User: The target is ferrous iron transport protein A from Bacillota.

Target sequence: MPLYDREQKSLCQIESLPQVSLLKSLGLRQGAVVSVLSKQPLGGPIVIKIGNRHIAIAKDLADQIEVREMN

Starting nanobody, numbered sequentially along the chain: QVQLQESGGGLVQAGGSLRLSCAASGRPFSPSSGAWFRQTPGKEREFVAAIIGSRWSALYADSVKGRLTISRGNAKNTVSLQMNVLKPDDTAVYYCAADGSSQKGDYAYWGQGTQVTVSS

Predicted starting complex, target first:
């Protein structure tokens, strides 16, 4: 499921994402755990927490990140 | 072999604007992604913004969203950072980084940094 489709307050694990070293430097890698903090309406950015970072991610990138819900 | 060099830093009043640029030199270099980081004395380097090359998608530290904008550079620049409504807390050394299409795998190249100082 794309990251952008997750609801606020959900906890997710990344299953796949673009293979880019700059994303890895932020901790965005396969197996990483993220939480969704907020999402702007009308296709606006999704804000996630990963580690100690709060990162706003544009919809088109968030659509390329596949996640699974953590139980 | 490839050198990144930041430009556009300096002293500016709070509420003002600056535009940072990042130029590549050395052998030909066609980056797939670019980013800006910043560092204040006594703190670790902090992420600011990145643009990812597959569809040039942007991501930002939440603390700077809506004020700072990363964009692809022109033929001479890898990335640029438009900085608006600057605050004293934005004072830092700004570093650019870029992923190359290098056959050496997942390398990021880094610049030497440019000082941005925002006075109240």
């Amino acid at each position: 499921m794309p990251l952008y489709d997750r609801e606020q307050k959900s906890l997710c694990q990344i299953e796949s994402l673009p293979q880019v070293s700059l994303l890895k430097s932020l901790g965005l890698r396969q197996g990483a755990v993220v939480s969704v903090l907020s999402k702007q309406p009308l296709g606006g950015p999704i804000v996630i927490k990963i580690g100690n970072r709060h990162i706003a991610i544009a919809k088109d990138l968030a659509d390329q990140i596949e996640v699974r819900e953590m139980n | 072999q490839v050198q990144l060099q930041e430009s556009g830093g300096g002293l500016v009043q709070a509420g003002g604007s600056l535009r940072l640029s990042c130029a590549a030199s050395g052998r030909p270099f066609s980056p797939s992604s670019g980013a800006w980081f910043r560092q204040t004395p006594g703190k670790e380097r902090e992420f600011v913004a990145a643009i990812i090359g597959s569809r040039w998608s942007a991501l930002y530290a939440d603390s700077v969203k809506g004020r700072l904008t990363i964009s692809r550079g022109n033929a001479k620049n890898t990335v640029s950072l438009q900085m608006n409504v600057l605050k004293p807390d934005d004072t830092a050394v700004y570093y650019c980084a870029a992923d190359g299409s290098s056959q050496k795998g997942d390398y990021a190249y880094w610049g030497q940094g440019t000082q941005v100082t925002v006075s109240s």

Model: Every structure and binding outcome here is computed, not measured.

User: Does A58L leave binding unchanged?

Model: No, predicted binding goes up. The binder's Ala58, in CDR2, forms a backbone hydrogen bond with the target's Ala58, and leucine keeps it. No new contact explains the gain. This variant becomes the current lead.

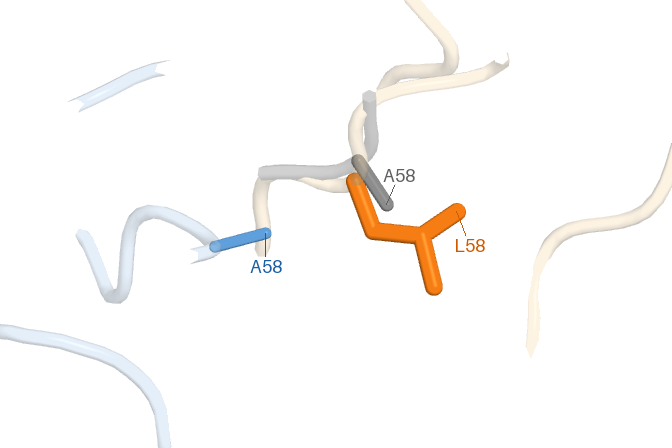
A58L beside the target's Ala58, with the old side chain gray, the new one orange and the target's residues blue. Dashes in these pictures mark polar contacts in a single prediction; some don't hold up in repeat predictions, and the text doesn't count them.

User: Does G34M disrupt the binder's association with the target?

Model: Yes, predicted association is badly disrupted. Gly34 in CDR1 only grazes the target's Leu22, and the methionine variant has no reliable pose, leaving the cause unclear. The current lead stays.

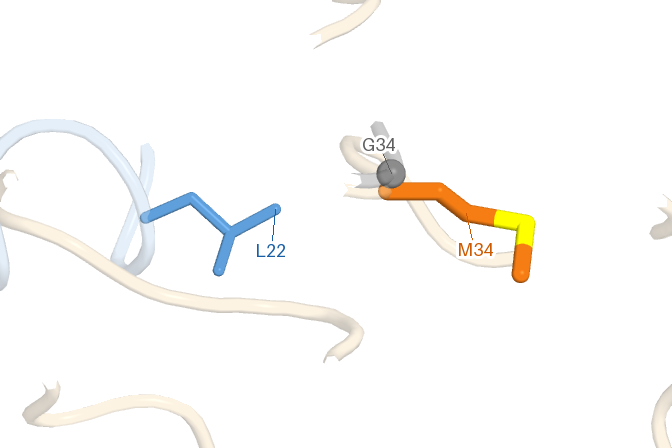
G34M laid onto the earlier design's pose, near the target's Leu22.

User: Would the binder bind better or worse after R55S and S57H?

Model: Worse, according to the prediction. In CDR2, Arg55 brushes the target's Asp60 and Gln64, while serine there brushes only Asp60. Ser57 hydrogen-bonds to the target's Asp60 and rests against Leu61. Histidine keeps both contacts, packs against Asp60 too, and adds a hydrogen bond to Gln64. Losing a positive charge near Asp60 might outweigh that, but the replacements aren't separated. Neither is kept.

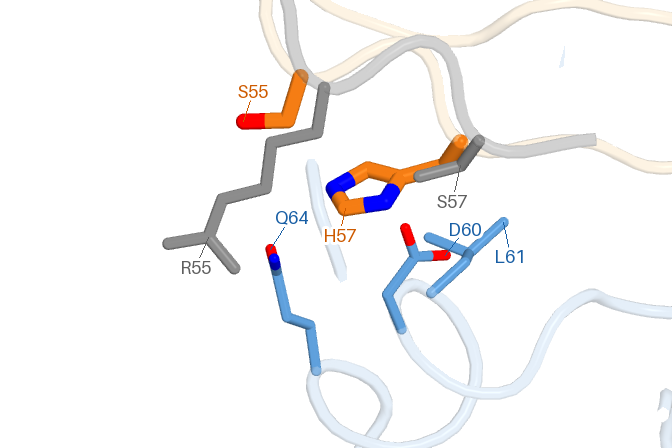
R55S and S57H with the target's Asp60, Leu61 and Gln64.

User: Would you keep the R55F variant or drop it?

Model: Drop it; predicted binding suffers greatly. With phenylalanine replacing the arginine beside the target's Asp60 and Gln64, no dependable pose emerges. Both variants lacking Arg55 lose ground, so its charge may matter despite its light contact.

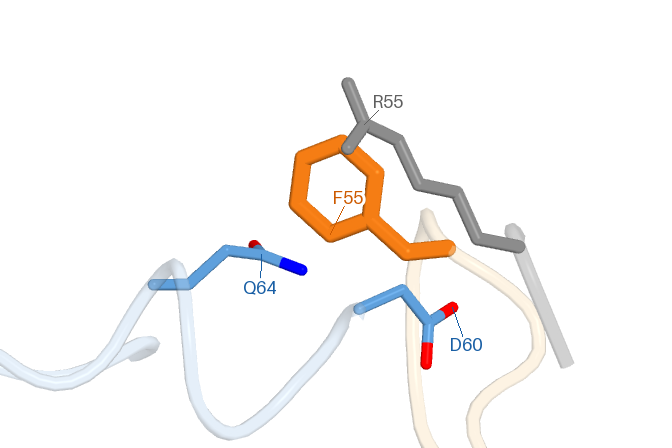
R55F laid onto the earlier design's pose, near the target's Asp60 and Gln64.

User: Categorise I52S with Y107F: affinity-enhancing, affinity-reducing, or affinity-neutral.

Model: Strongly affinity-reducing, as modelled. Ile52 in CDR2 lies against the target's Val20 and Leu23, and Tyr107 in CDR3 makes a backbone hydrogen bond to the target's Ser21. The variant's placement is uncertain. A small polar serine would cover those hydrophobic residues poorly, making it the likelier cause, though that isn't isolated. Both are dropped.

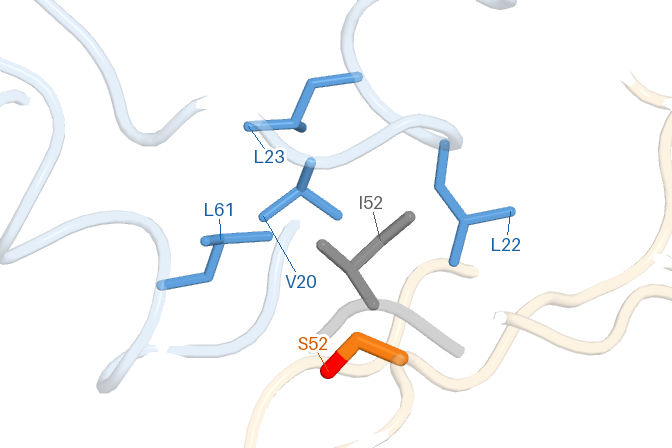
I52S with the target's Val20, Leu22, Leu23 and Leu61.

User: Is S33E bad news for binding?

Model: Yes, predicted binding suffers severely. Ser33 in CDR1 sits at the edge of the target's Val20 and Leu22, and glutamate leaves no convincing pose. A longer, charged side chain is plausibly costly beside that nonpolar surface. Serine stays.

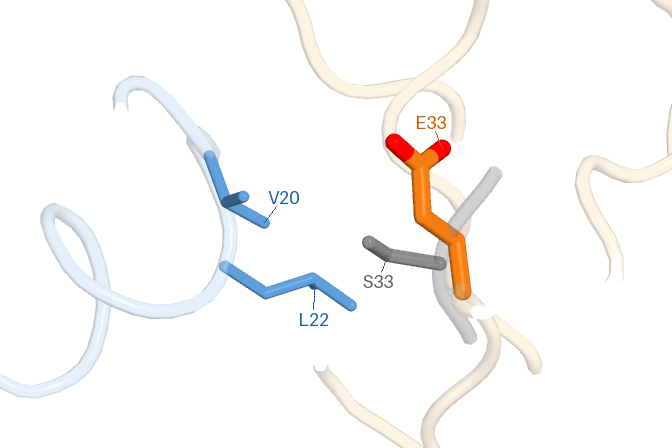
S33E beside the target's Val20 and Leu22.

User: Do S57N and L59W leave binding unchanged?

Model: No, predicted binding goes far down. In the current lead, Ser57 hydrogen-bonds to the target's Asp60, and Leu59, also in CDR2, nestles against the target's Ile55, Ile57 and Leu61. The variant can't be placed reliably. Tryptophan may be too bulky there, or asparagine may upset the hydrogen bond. Neither carries forward.

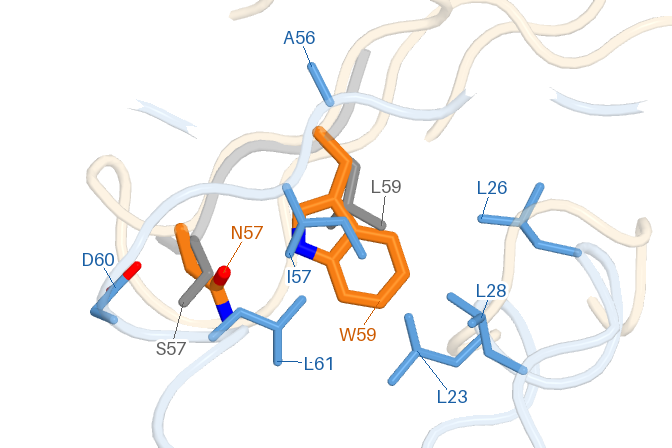
S57N and L59W laid onto the earlier design's pose, with target residues including Leu23, Ile57, Asp60 and Leu61.

User: Do P28D and Y107G disrupt association?

Model: No, predicted association is promoted. Position 28 in CDR1 has no lasting target contact as proline or aspartate. Position 107 goes from a backbone hydrogen bond with the target's Ser21 to a faint touch. The contacts don't explain the gain, and neither replacement can be credited alone, but the aromatic ring appears dispensable. Both join the current lead.

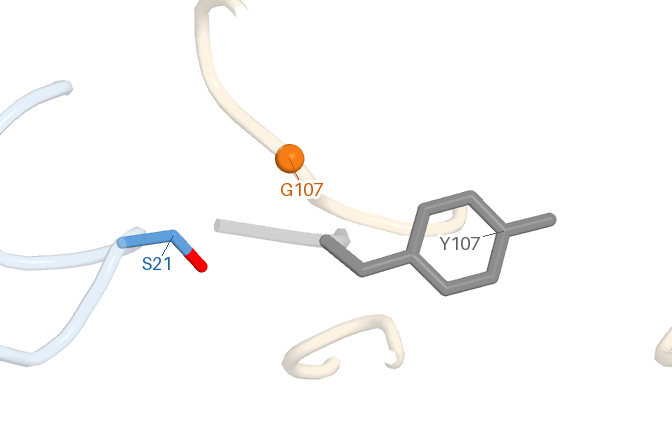
Y107G beside the target's Ser21.

User: Would the binder bind better or worse after A108L?

Model: Better, by the prediction. Ala108 in CDR3 hardly reaches the target's Ser21 and Leu22, whereas leucine packs against both. The binder's Ile52 also gains contact with the target's Leu22, and its Leu59 with Leu23. The larger hydrophobic side chain probably fills spare room and settles the binder against this helix. It joins the current lead.

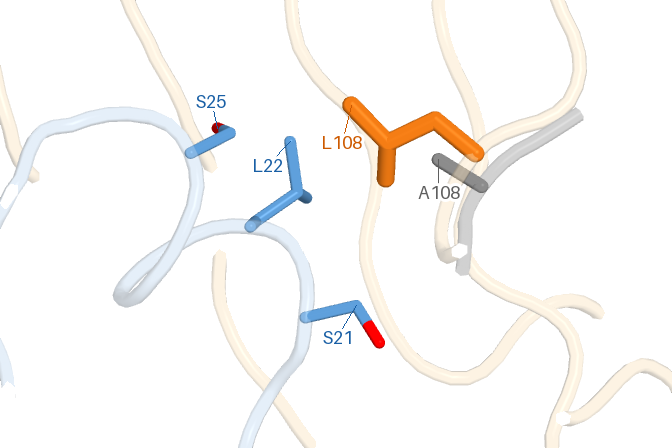
A108L with the target's Ser21, Leu22 and Ser25.

User: Would you keep the variant with Q103D and K104G or drop it?

Model: Either way; predicted binding hardly shifts. Neither CDR3 position holds a steady contact with the target before or after, which may be why the change in charge matters so little. The current lead stands.

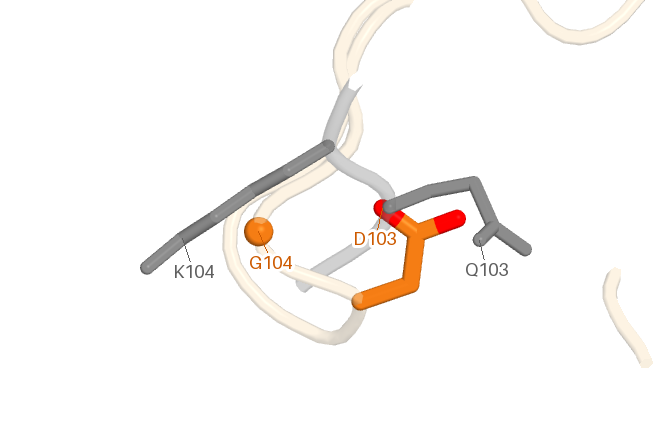
Q103D and K104G, with no target residue close enough to draw.

User: Categorise G34M with D99E: affinity-enhancing, affinity-reducing, or affinity-neutral.

Model: About affinity-neutral, as computed. Asp99 in CDR3 hydrogen-bonds to the backbone of the target's Ser21 and packs against Ser21 and Leu22. The longer glutamate bonds to both backbones and to Ser21's side chain, and its packing shifts to Val20 and Ser21.

Meanwhile, binder position 34 loses its faint touch on the target's Leu22, the binder's Phe47 loses the target's Ile55, and Leu59 loses Leu23. Gains and losses may cancel. The current lead stays, though methionine is tolerated here as it wasn't earlier.

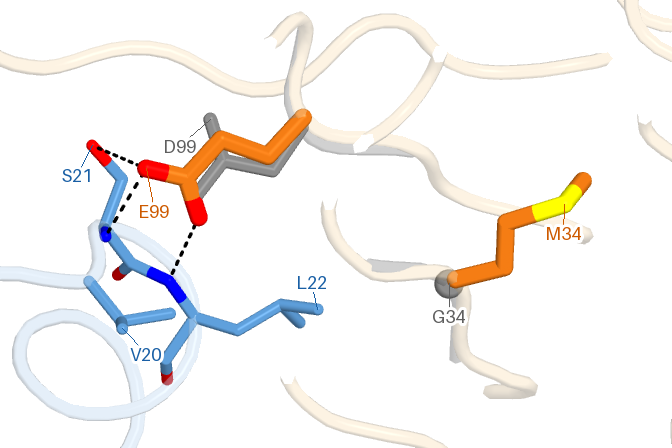
D99E and G34M with the target's Val20, Ser21 and Leu22.

User: Is G34D bad news for binding?

Model: No, it's neutral news in the prediction. Aspartate skims the target's Leu22 just as glycine does, suggesting that this side chain contributes little directly. The current lead keeps glycine.

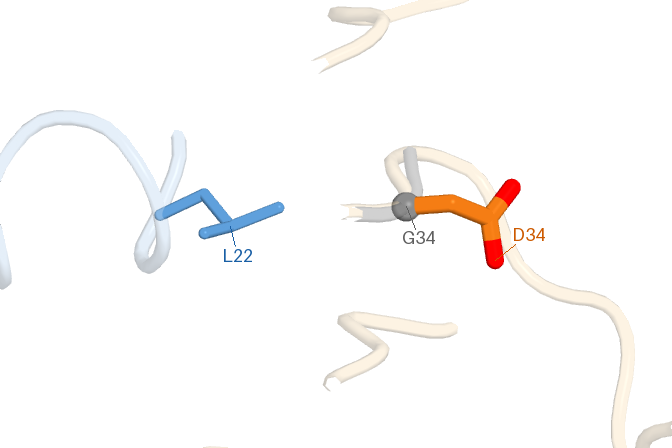
G34D near the target's Leu22.

User: Does A35M leave binding unchanged?

Model: No, predicted binding drops sharply. Ala35 in CDR1 sits against the target's Leu22. Methionine does too, but the binder's Phe37 loses the target's Leu26, and Leu108 loses Ser21. The longer side chain probably props the surfaces apart. Alanine stays.

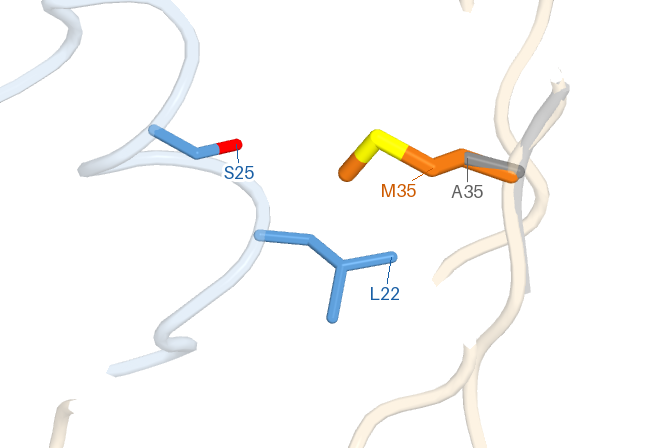
A35M with the target's Leu22 and Ser25.

User: Do A35F and G107S disrupt association?

Model: Yes, predicted association is heavily disrupted. Ala35 packs against the target's Leu22 and Gly107 grazes Ser21, but the variant yields no trustworthy pose. Given the methionine result, crowding at position 35 is the natural suspect, although serine's share is unknown. Both are dropped.

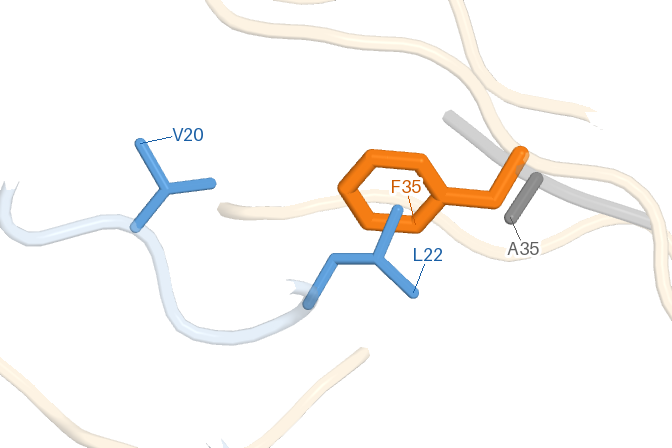
A35F beside the target's Val20 and Leu22.

User: Would the binder bind better or worse after G34M and W56N?

Model: Better, the prediction says. Position 34 still only brushes the target's Leu22, and position 56 in CDR2 has no stable contact as tryptophan or asparagine, so the contacts offer no explanation. G34M has now appeared in a large loss, a tie and a gain. Its effect may depend on the surrounding sequence, and neither replacement earns the credit alone. Both join the current lead.

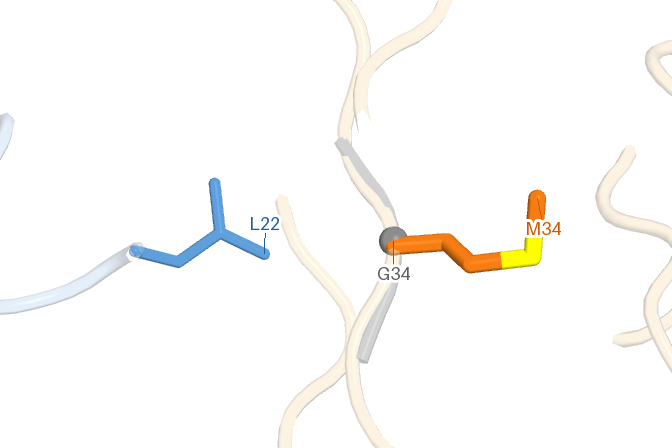
G34M near the target's Leu22.

User: Would you keep the K104G variant or drop it?

Model: Either way; predicted binding stays about level. Neither lysine nor glycine at this CDR3 position engages the target steadily, matching the earlier paired replacement. The current lead is retained.

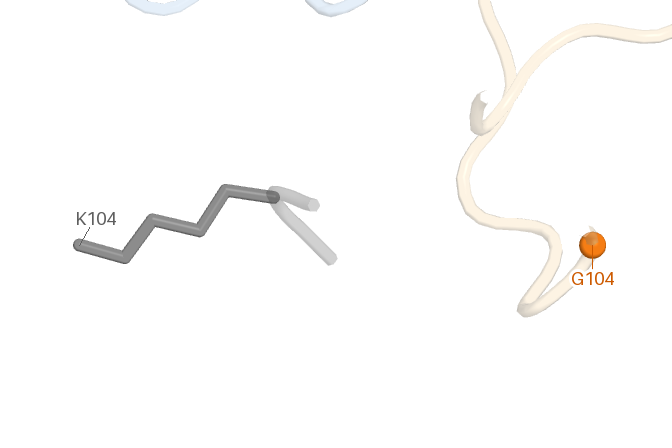
K104G, with the old binder laid onto the new pose and no target residue close enough to draw.

User: Which design comes out best?

Model: The one carrying P28D, G34M, W56N, A58L, Y107G and A108L. It is predicted to bind far better than the start, with a confidently modelled interface.

Its sequence is: QVQLQESGGGLVQAGGSLRLSCAASGRDFSPSSMAWFRQTPGKEREFVAAIIGSRNSLLYADSVKGRLTISRGNAKNTVSLQMNVLKPDDTAVYYCAADGSSQKGDGLYWGQGTQVTVSS

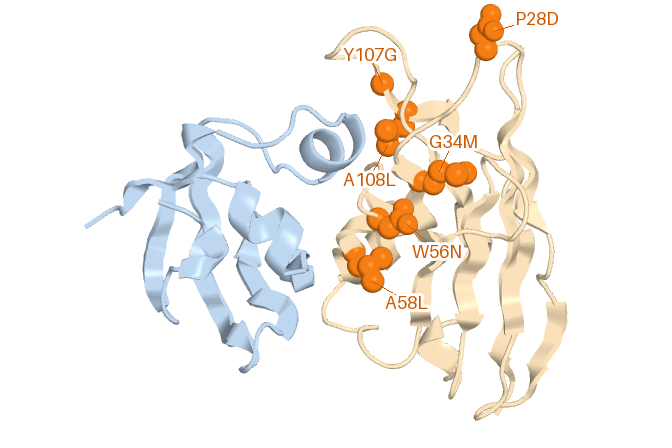
The final complex, with the target pale blue, the binder pale orange and side chains that differ from the start as orange spheres.

User: What does this target want from a binder?

Model: The predictions favor well-fitted hydrophobic side chains around the target's Val20, Leu22, Leu23 and Leu26. The binder supplies a small Ala35, aliphatic Ile52, Leu59 and Leu108, and aromatic framework residues Phe37 and Phe47. Leu59 and Phe47 also cover the target's Ile55. Of the gains, leucine at 108 has the clearest structural explanation.

The favored designs also keep their polar anchors. The binder's Leu58, Tyr60 and Asp62 pair through their backbones with the target's Ala58, Ala56 and His54. Its small polar Ser57 bonds to the target's Asp60, with the positive Arg55 nearby, and its acidic Asp99 bonds to the backbone of the target's Ser21 and Leu22.

On the binder, the predictions argue against bulk at 35, glutamate at 33 and phenylalanine at 55. Less certainly, since they come only in pairs, they disfavor serine at 52, tryptophan at 59 and larger residues at 57. Positions 103 and 104 appear tolerant, while methionine at 34 needs judging in each new sequence.